# Substitutions in a nanobody designed against a GIY-YIG domain-containing protein

The target is a GIY-YIG domain-containing protein from Candidatus Nealsonbacteria bacterium CG02_land_8_20_14_3_00_37_10.

Target sequence: MTNWYNFSEDLNLVPSTEGVYLLADTYHNVAYAGRADDLRKRLSEHPDPQNSCLRRKNIEYFAFEENSNSESRETELIDKYDPECNRT

Starting nanobody, numbered sequentially along the chain: QVQLVESGGGLVQAGGSLRLSCAASGYTFSNYEMGWFRQAPGKEREGVAAMNWDGGRTLYADSVKGRFTISRDKGKNTVYLQMDSLKPEDTATYYCAAVDQRIRLPTWTHWGQGTQVTVSS

All structures and binding outcomes here are computed predictions, and none is a measurement.

## W108G

W108G, in CDR3, is predicted to diminish binding. In the starting design, which is the first baseline, the binder's Trp108 rests against target Tyr5 and hydrogen-bonds to target Asp10. Glycine has no side chain for either task, which plausibly explains why the variant cannot be placed reliably on the target.

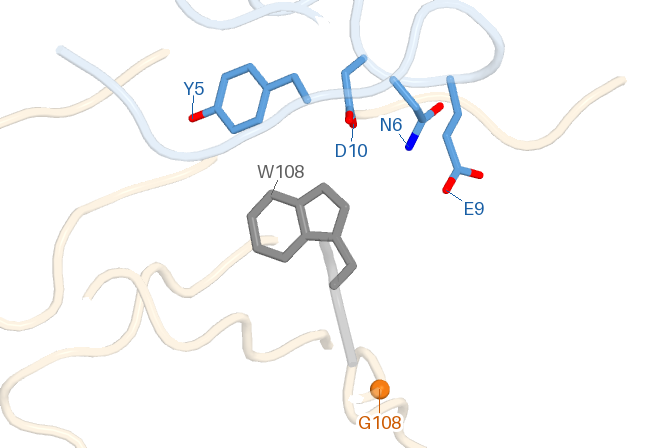
W108G overlaid on the baseline pose, with the old side chain in gray, the new residue in orange and target Tyr5, Asn6, Glu9 and Asp10 in blue. In every panel, a dashed line is a polar contact in that particular model; the text counts only contacts that most of the models share.

## A50Q+I103T+R104I

Computed binding goes down with A50Q+I103T+R104I. The binder's Ala50, in CDR2, only grazes target Tyr5 and Leu13. In CDR3, Ile103 has no persistent contact and Arg104 brushes target Trp4. The variant's pose is uncertain. Glutamine may crowd the space that alanine occupies, but the effect cannot be assigned to any one substitution.

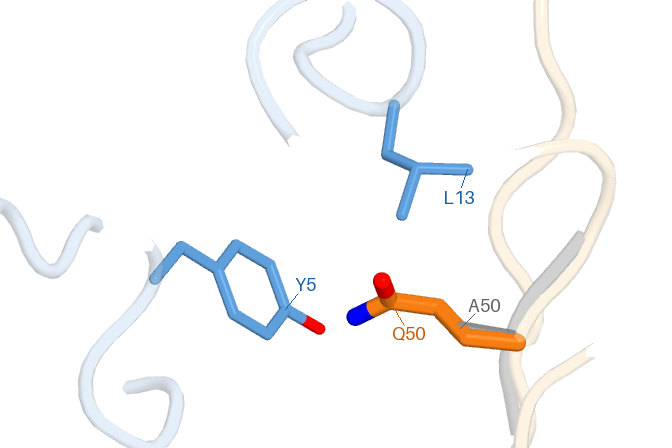
A50Q overlaid on the baseline pose, beside target Tyr5 and Leu13.

## E33L

The predicted effect of E33L, in CDR1, is negative. The binder's Glu33 both lies against target Tyr5 and hydrogen-bonds to it, whereas the leucine variant has no dependable pose. Leucine offers a nonpolar surface but cannot accept a hydrogen bond, suggesting that packing alone is insufficient here.

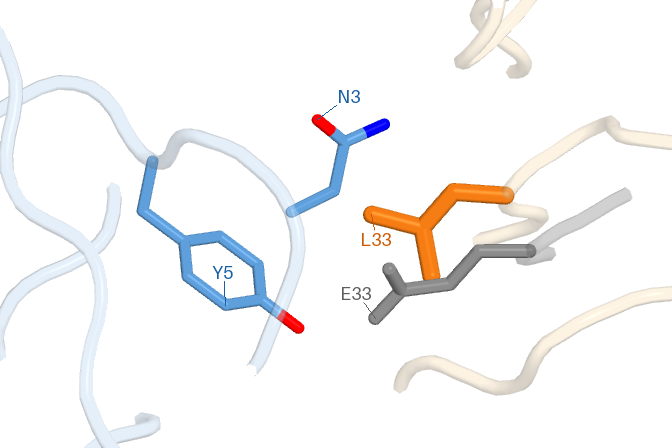
E33L with target Asn3 and Tyr5.

## R57Y

R57Y, in CDR2, is predicted to boost binding. The binder's Tyr57 packs against target Thr2, as the arginine does, and its flat ring may be a firmer partner than a flexible, charged chain. Elsewhere, binder Glu33 gains a hydrogen bond to the backbone of target Asn3, and the backbone of framework Gly47 gains one to target Asn12, while binder Phe37 loses contact with target Glu9. The variant becomes the baseline.

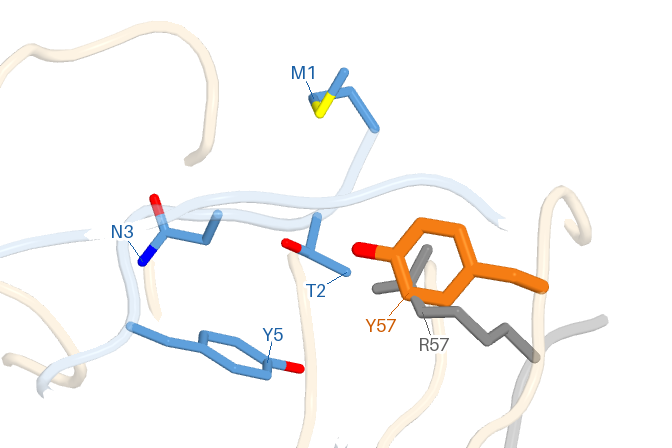
R57Y with target Met1, Thr2, Asn3 and Tyr5.

## V99K

With V99K, in CDR3, computed binding goes up sharply. The binder's Val99 merely touches target Asn3, whereas Lys99 forms a salt bridge with target Asp10. A long, positively charged side chain suits the acidic pair Glu9 and Asp10, and this is the likeliest source of the gain.

The surrounding contacts also shift. Binder Glu33 trades its bond to the backbone of target Asn3 for one to the side chain, and binder Tyr57 and Leu59 gain packing against target Tyr5 and Leu13, respectively. Binder Arg45 loses its salt bridge to target Glu9, and binder Trp108 its packing on Tyr5. V99K joins R57Y in the baseline.

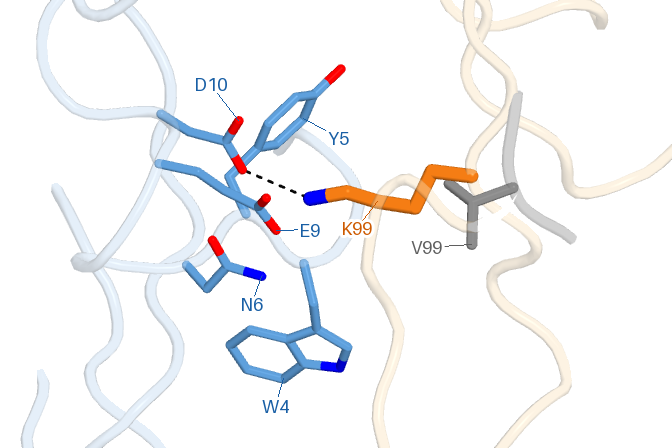
V99K, with the old binder overlaid on the new pose, near target Tyr5, Glu9 and Asp10.

## E33Y

E33Y is far inferior by the score. The binder's Glu33 now hydrogen-bonds to both Asn3 and Tyr5 of the target, and with tyrosine in its place no reliable pose emerges. Tyrosine can form hydrogen bonds, but its single hydroxyl on a bulky ring probably cannot reproduce the geometry of a carboxylate.

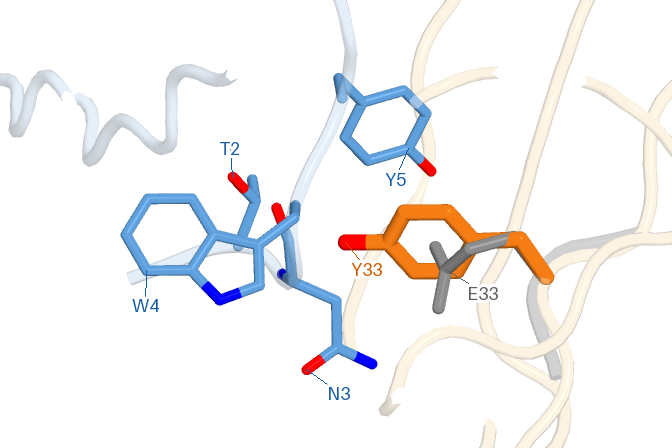
E33Y overlaid on the baseline pose, beside target Thr2, Asn3, Trp4 and Tyr5.

## K99W

K99W is predicted to diminish binding. The binder's Trp99 packs against target Tyr5 but gives up the salt bridge to Asp10. Three other binder contacts disappear: Tyr57 with target Tyr5, Gln101 with the backbone of target Trp4, and Leu105 with target Thr26. Since lysine outperforms both valine and tryptophan, charge appears to matter more here than hydrophobic surface.

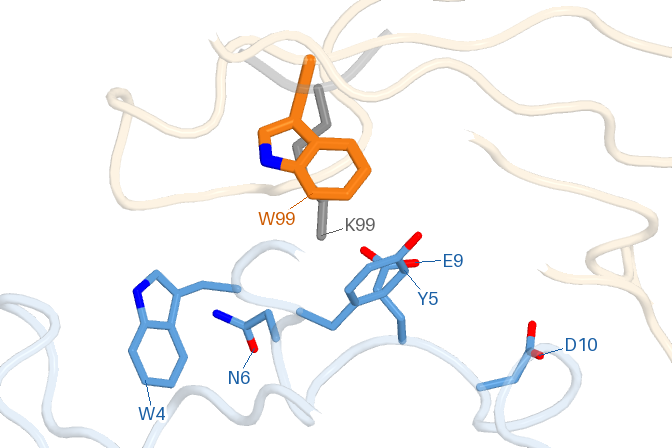
K99W with target Trp4, Tyr5, Glu9 and Asp10.

## E33M+Q101Y+R104M

The predicted effect of E33M+Q101Y+R104M is strongly negative, and the pose becomes uncertain. Besides replacing the hydrogen-bonding Glu33, the variant changes two of the binder's CDR3 residues. Gln101 packs on target Asn3 and bonds to the backbone of Trp4, while Arg104 lies against target Tyr27 and bonds through its own backbone to His28. The earlier results at position 33 make E33M a suspect, but the three effects are not separated.

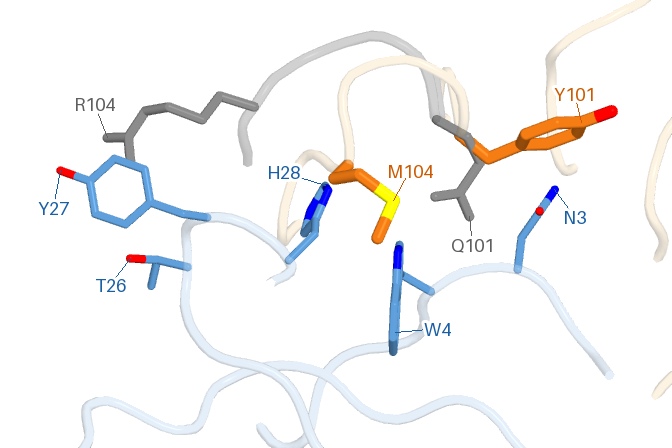
R104M and Q101Y overlaid on the baseline pose, near target Asn3, Trp4, Tyr27 and His28.

## Q101H

Computed binding goes down steeply with Q101H. The binder's His101 only skims target Asn3 and lacks glutamine's hydrogen bond to the backbone of Trp4, perhaps because a rigid ring cannot reach where the flexible amide does. Binder Lys99 takes up a bond to that backbone, but binder Glu33 loses its bond to target Asn3 and binder Tyr57 its packing on target Tyr5.

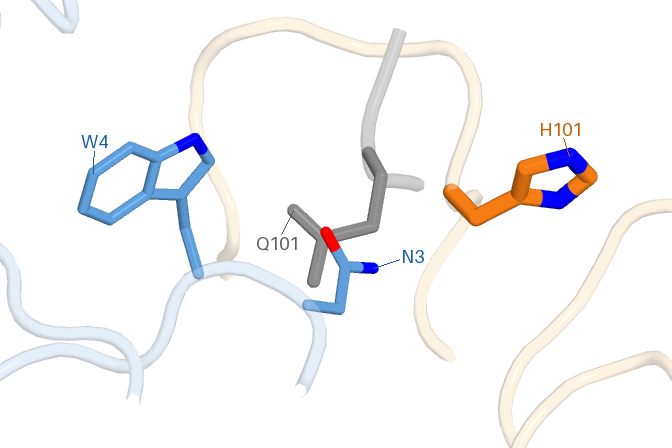
Q101H with target Asn3 and Trp4.

## Y57M+L59M+R104S

Y57M+L59M+R104S is predicted to diminish binding greatly. In the baseline, binder Tyr57 packs on target Thr2 and Tyr5 and hydrogen-bonds to the backbone of Asn3. Binder Leu59, also in CDR2, sits against a hydrophobic patch of target Tyr5, Leu13 and Phe64. The variant cannot be positioned with confidence. Flexible methionines may fit less snugly, although the loss of binder Arg104 from beside target Tyr27 could also contribute.

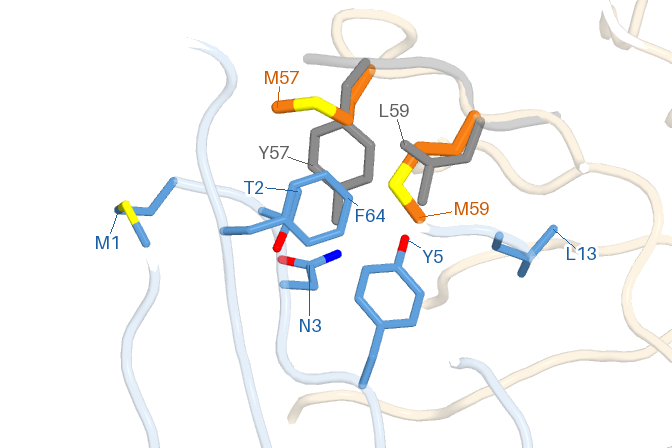
L59M and Y57M with target Thr2, Asn3, Tyr5, Leu13 and Phe64.

## N52K+Y57F+L59Y

By the score, N52K+Y57F+L59Y is much inferior, and it yields no trustworthy pose. All three substitutions lie in the binder's CDR2. Lysine adds charge where Asn52 grazes target Asn3, phenylalanine lacks the hydrogen-bonding hydroxyl of Tyr57, and tyrosine puts a larger, more polar group against the hydrophobic patch that Leu59 covers. Any of these could be responsible.

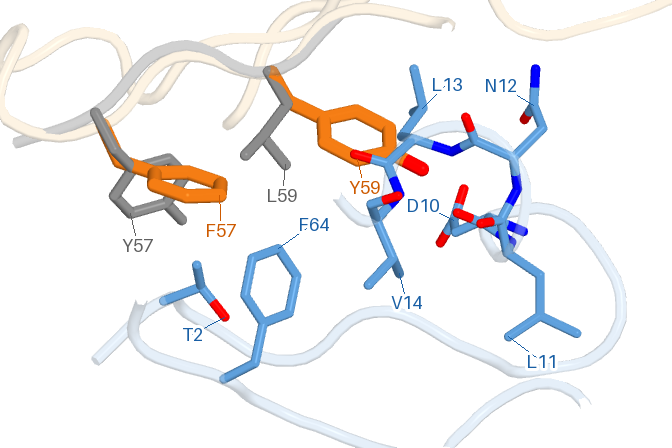
L59Y and Y57F overlaid on the baseline pose, near target Thr2, Leu13 and Phe64.

## Y57S

Y57S has a large negative predicted effect and leaves the pose unresolved. Serine keeps a hydroxyl, but is probably too short to reach the backbone of target Asn3 or to cover Thr2 and Tyr5. This single substitution suggests that the binder needs the ring and reach of Tyr57.

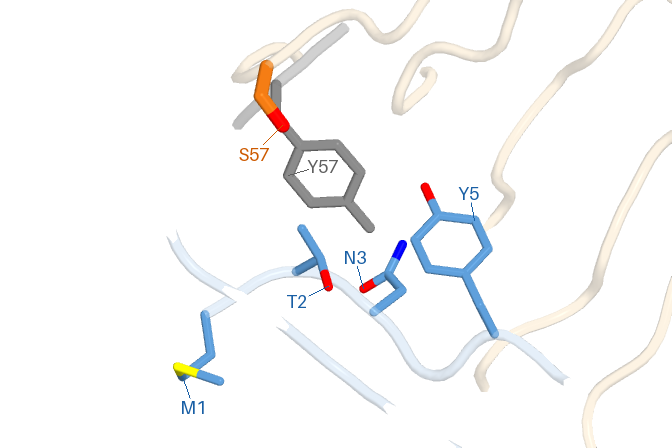
Y57S with target Met1, Thr2, Asn3 and Tyr5.

## I103L

I103L sends computed binding far down. The binder's Ile103 makes only glancing contact with target His28, and Leu103 has no steady partner, so direct contacts do not explain the size of the drop. Binder Tyr57, Leu105 and Pro106 lose their packing on target Tyr5, Thr26 and His28, respectively, while binder Lys99 gains a bond to the backbone of target Trp4. Isoleucine's branching close to the main chain may help to shape CDR3.

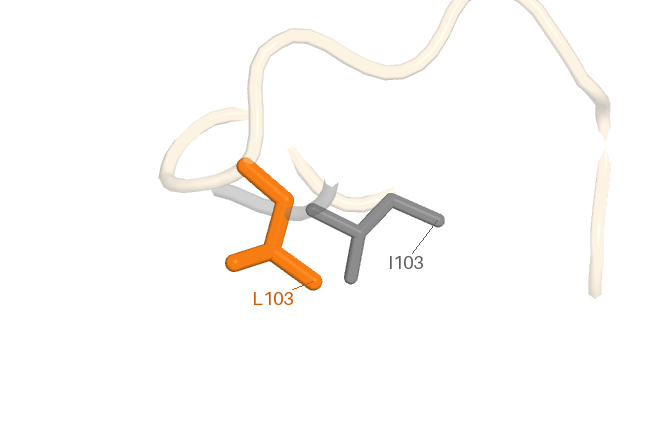
I103L, with the old binder overlaid on the new pose and no target residue close enough to be drawn.

## D54E+L105Q+P106I

The predicted effect of D54E+L105Q+P106I is positive. Binder position 54, in CDR2, has no lasting target contact with either residue. In CDR3, Leu105 packs on target Thr26 and Tyr61, whereas Gln105 only brushes Glu60 and Tyr61. Binder Ile106 keeps proline's backbone hydrogen bonds to target Asn6 and Tyr61 and its packing on His28 and Tyr61, and it also reaches Trp4.

Fuller hydrophobic contact with these aromatic residues is a plausible explanation, although no variant tests P106I alone. All three substitutions enter the baseline.

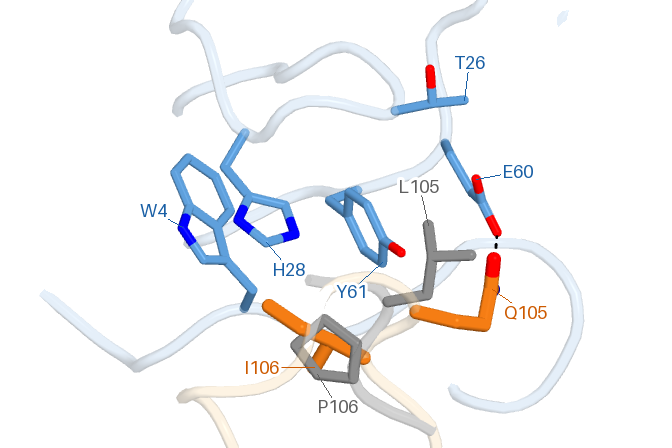
P106I and L105Q with target Trp4, Thr26, His28, Glu60 and Tyr61.

## E33M

On its own, E33M is predicted to diminish binding severely. The binder's Glu33 packs against and hydrogen-bonds to target Asn3 and Tyr5, while the methionine variant has no settled pose. Methionine is similar in length and flexibility, so this result, alongside those for leucine and tyrosine, points to the carboxylate as the important feature.

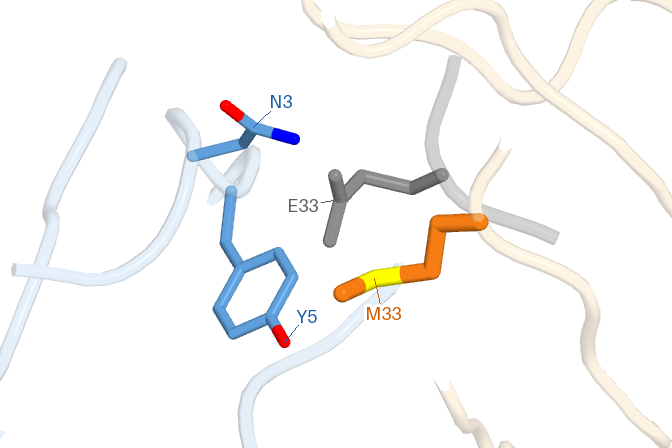
E33M with target Asn3 and Tyr5.

## N52I

N52I is inferior by the score. Either residue at binder position 52 makes only slight contact with target Asn3, but binder Glu33 now loses both its bond to Asn3 and its packing there. Isoleucine may disturb this polar arrangement. New hydrogen bonds from binder Tyr57, Asp62 and Lys99 to target Tyr5, Ser16 and the Trp4 backbone, respectively, apparently do not compensate.

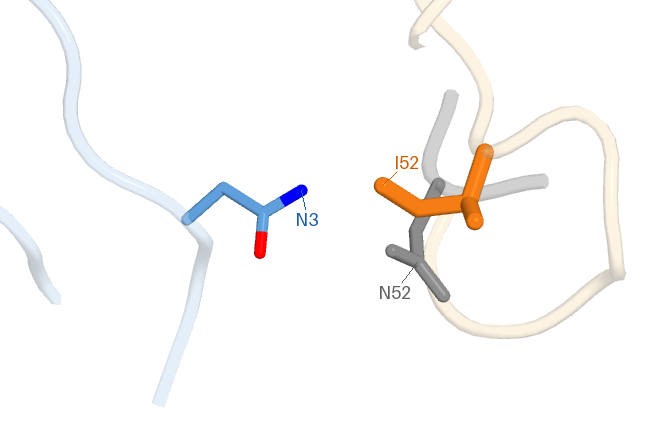
N52I beside target Asn3.

## Q101E

Computed binding goes down with Q101E. The binder's Glu101 still packs on target Asn3, but loses glutamine's packing on Trp4 and the hydrogen bond to its backbone. Glutamate has nearly the same shape without the amide's hydrogen-bond donor, which may account for the loss. As with Q101H, binder Lys99 bonds to the Trp4 backbone instead, without rescuing the variant.

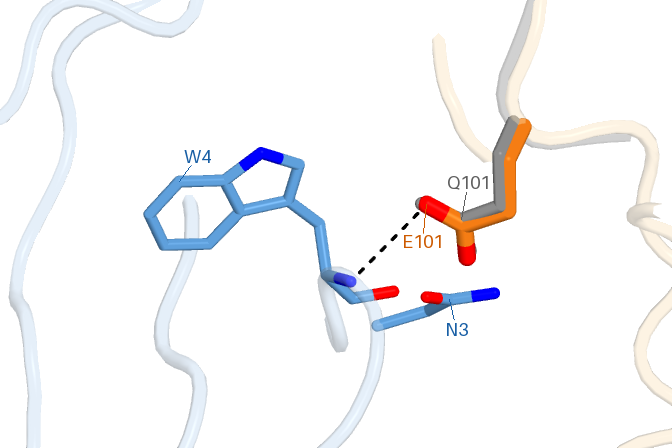
Q101E with target Asn3 and Trp4.

## T107K

T107K, in CDR3, leaves predicted binding about the same. The binder's Thr107 hydrogen-bonds to target Glu9, whereas Lys107 only grazes Asn6 and Glu9, and binder Gln101 loses its packing on target Trp4. The added charge forms no salt bridge, suggesting that proximity to an acidic residue is not enough. The baseline keeps threonine.

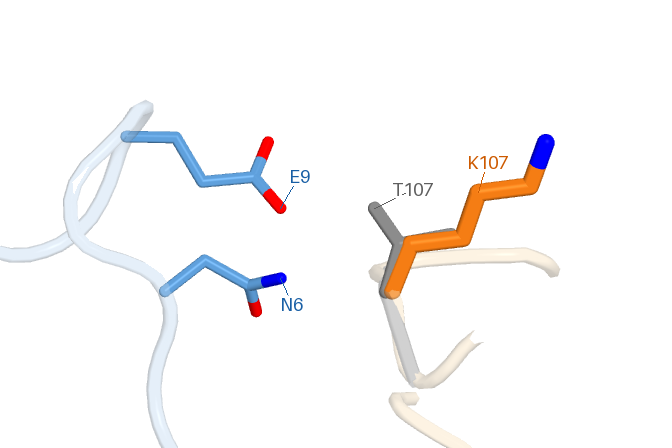
T107K with target Asn6 and Glu9.

## R104K

The predicted effect of R104K is essentially neutral. Binder position 104 bonds to target His28 through its backbone, which lysine does just as arginine does, and this probably explains the tolerance. Binder Trp108 regains packing on target Tyr5 without a clear benefit. The baseline keeps arginine.

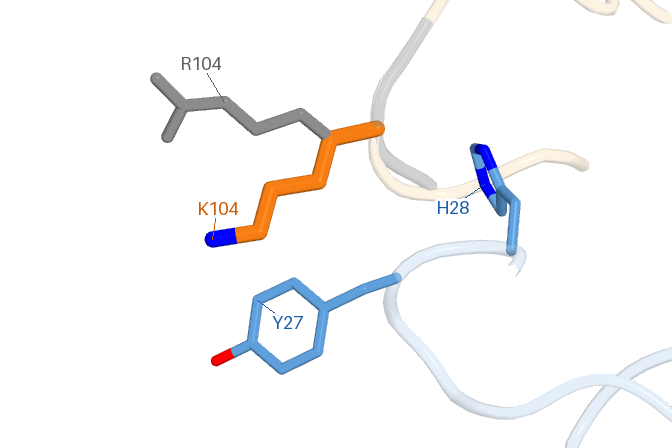
R104K with target Tyr27 and His28.

## The resulting design and what the target favors

The best design overall carries D54E+R57Y+V99K+L105Q+P106I. It is far superior to the starting nanobody by the score, and its interface is predicted with confidence.

Final sequence: QVQLVESGGGLVQAGGSLRLSCAASGYTFSNYEMGWFRQAPGKEREGVAAMNWEGGYTLYADSVKGRFTISRDKGKNTVYLQMDSLKPEDTATYYCAAKDQRIRQITWTHWGQGTQVTVSS

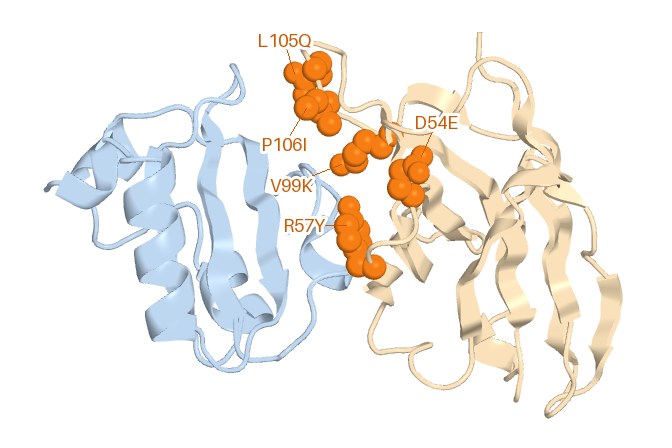
The whole final complex, with the target in pale blue, the binder in pale orange and the side chains that differ from the start as orange spheres.

The predictions favor a binder that meets the target's N-terminal loop with precisely placed polar groups. Binder position 33 calls for glutamate, bonding to target Asn3 and Tyr5. Position 57 suits tyrosine, which covers Thr2 and Tyr5 and reaches the Asn3 backbone, and position 101 suits glutamine, whose amide reaches the Trp4 backbone.

At the target's acidic Glu9 and Asp10, the predictions favor lysine at binder position 99, which forms salt bridges with both in the final model, supported by tryptophan at 108. Hydrophobic contact comes from binder Leu59 against target Tyr5, Leu13 and Phe64, and from binder Ile106 against target Trp4, His28 and Tyr61, although neither position is tested alone. The framework adds a backbone bond from Gly47 to target Asn12 and a salt bridge from Asp62 to target Arg40, neither probed by substitution.

The changes to avoid in the binder are nonpolar or aromatic replacements for Glu33, loss of the charge at 99 or the amide at 101, and very small residues at 57 or 108. Lysine is tolerated at 104 and 107 without predicted gain. Sparse contact does not make a position free to change, since the predictions also favor keeping Asn52 and Ile103, which scarcely meet the target.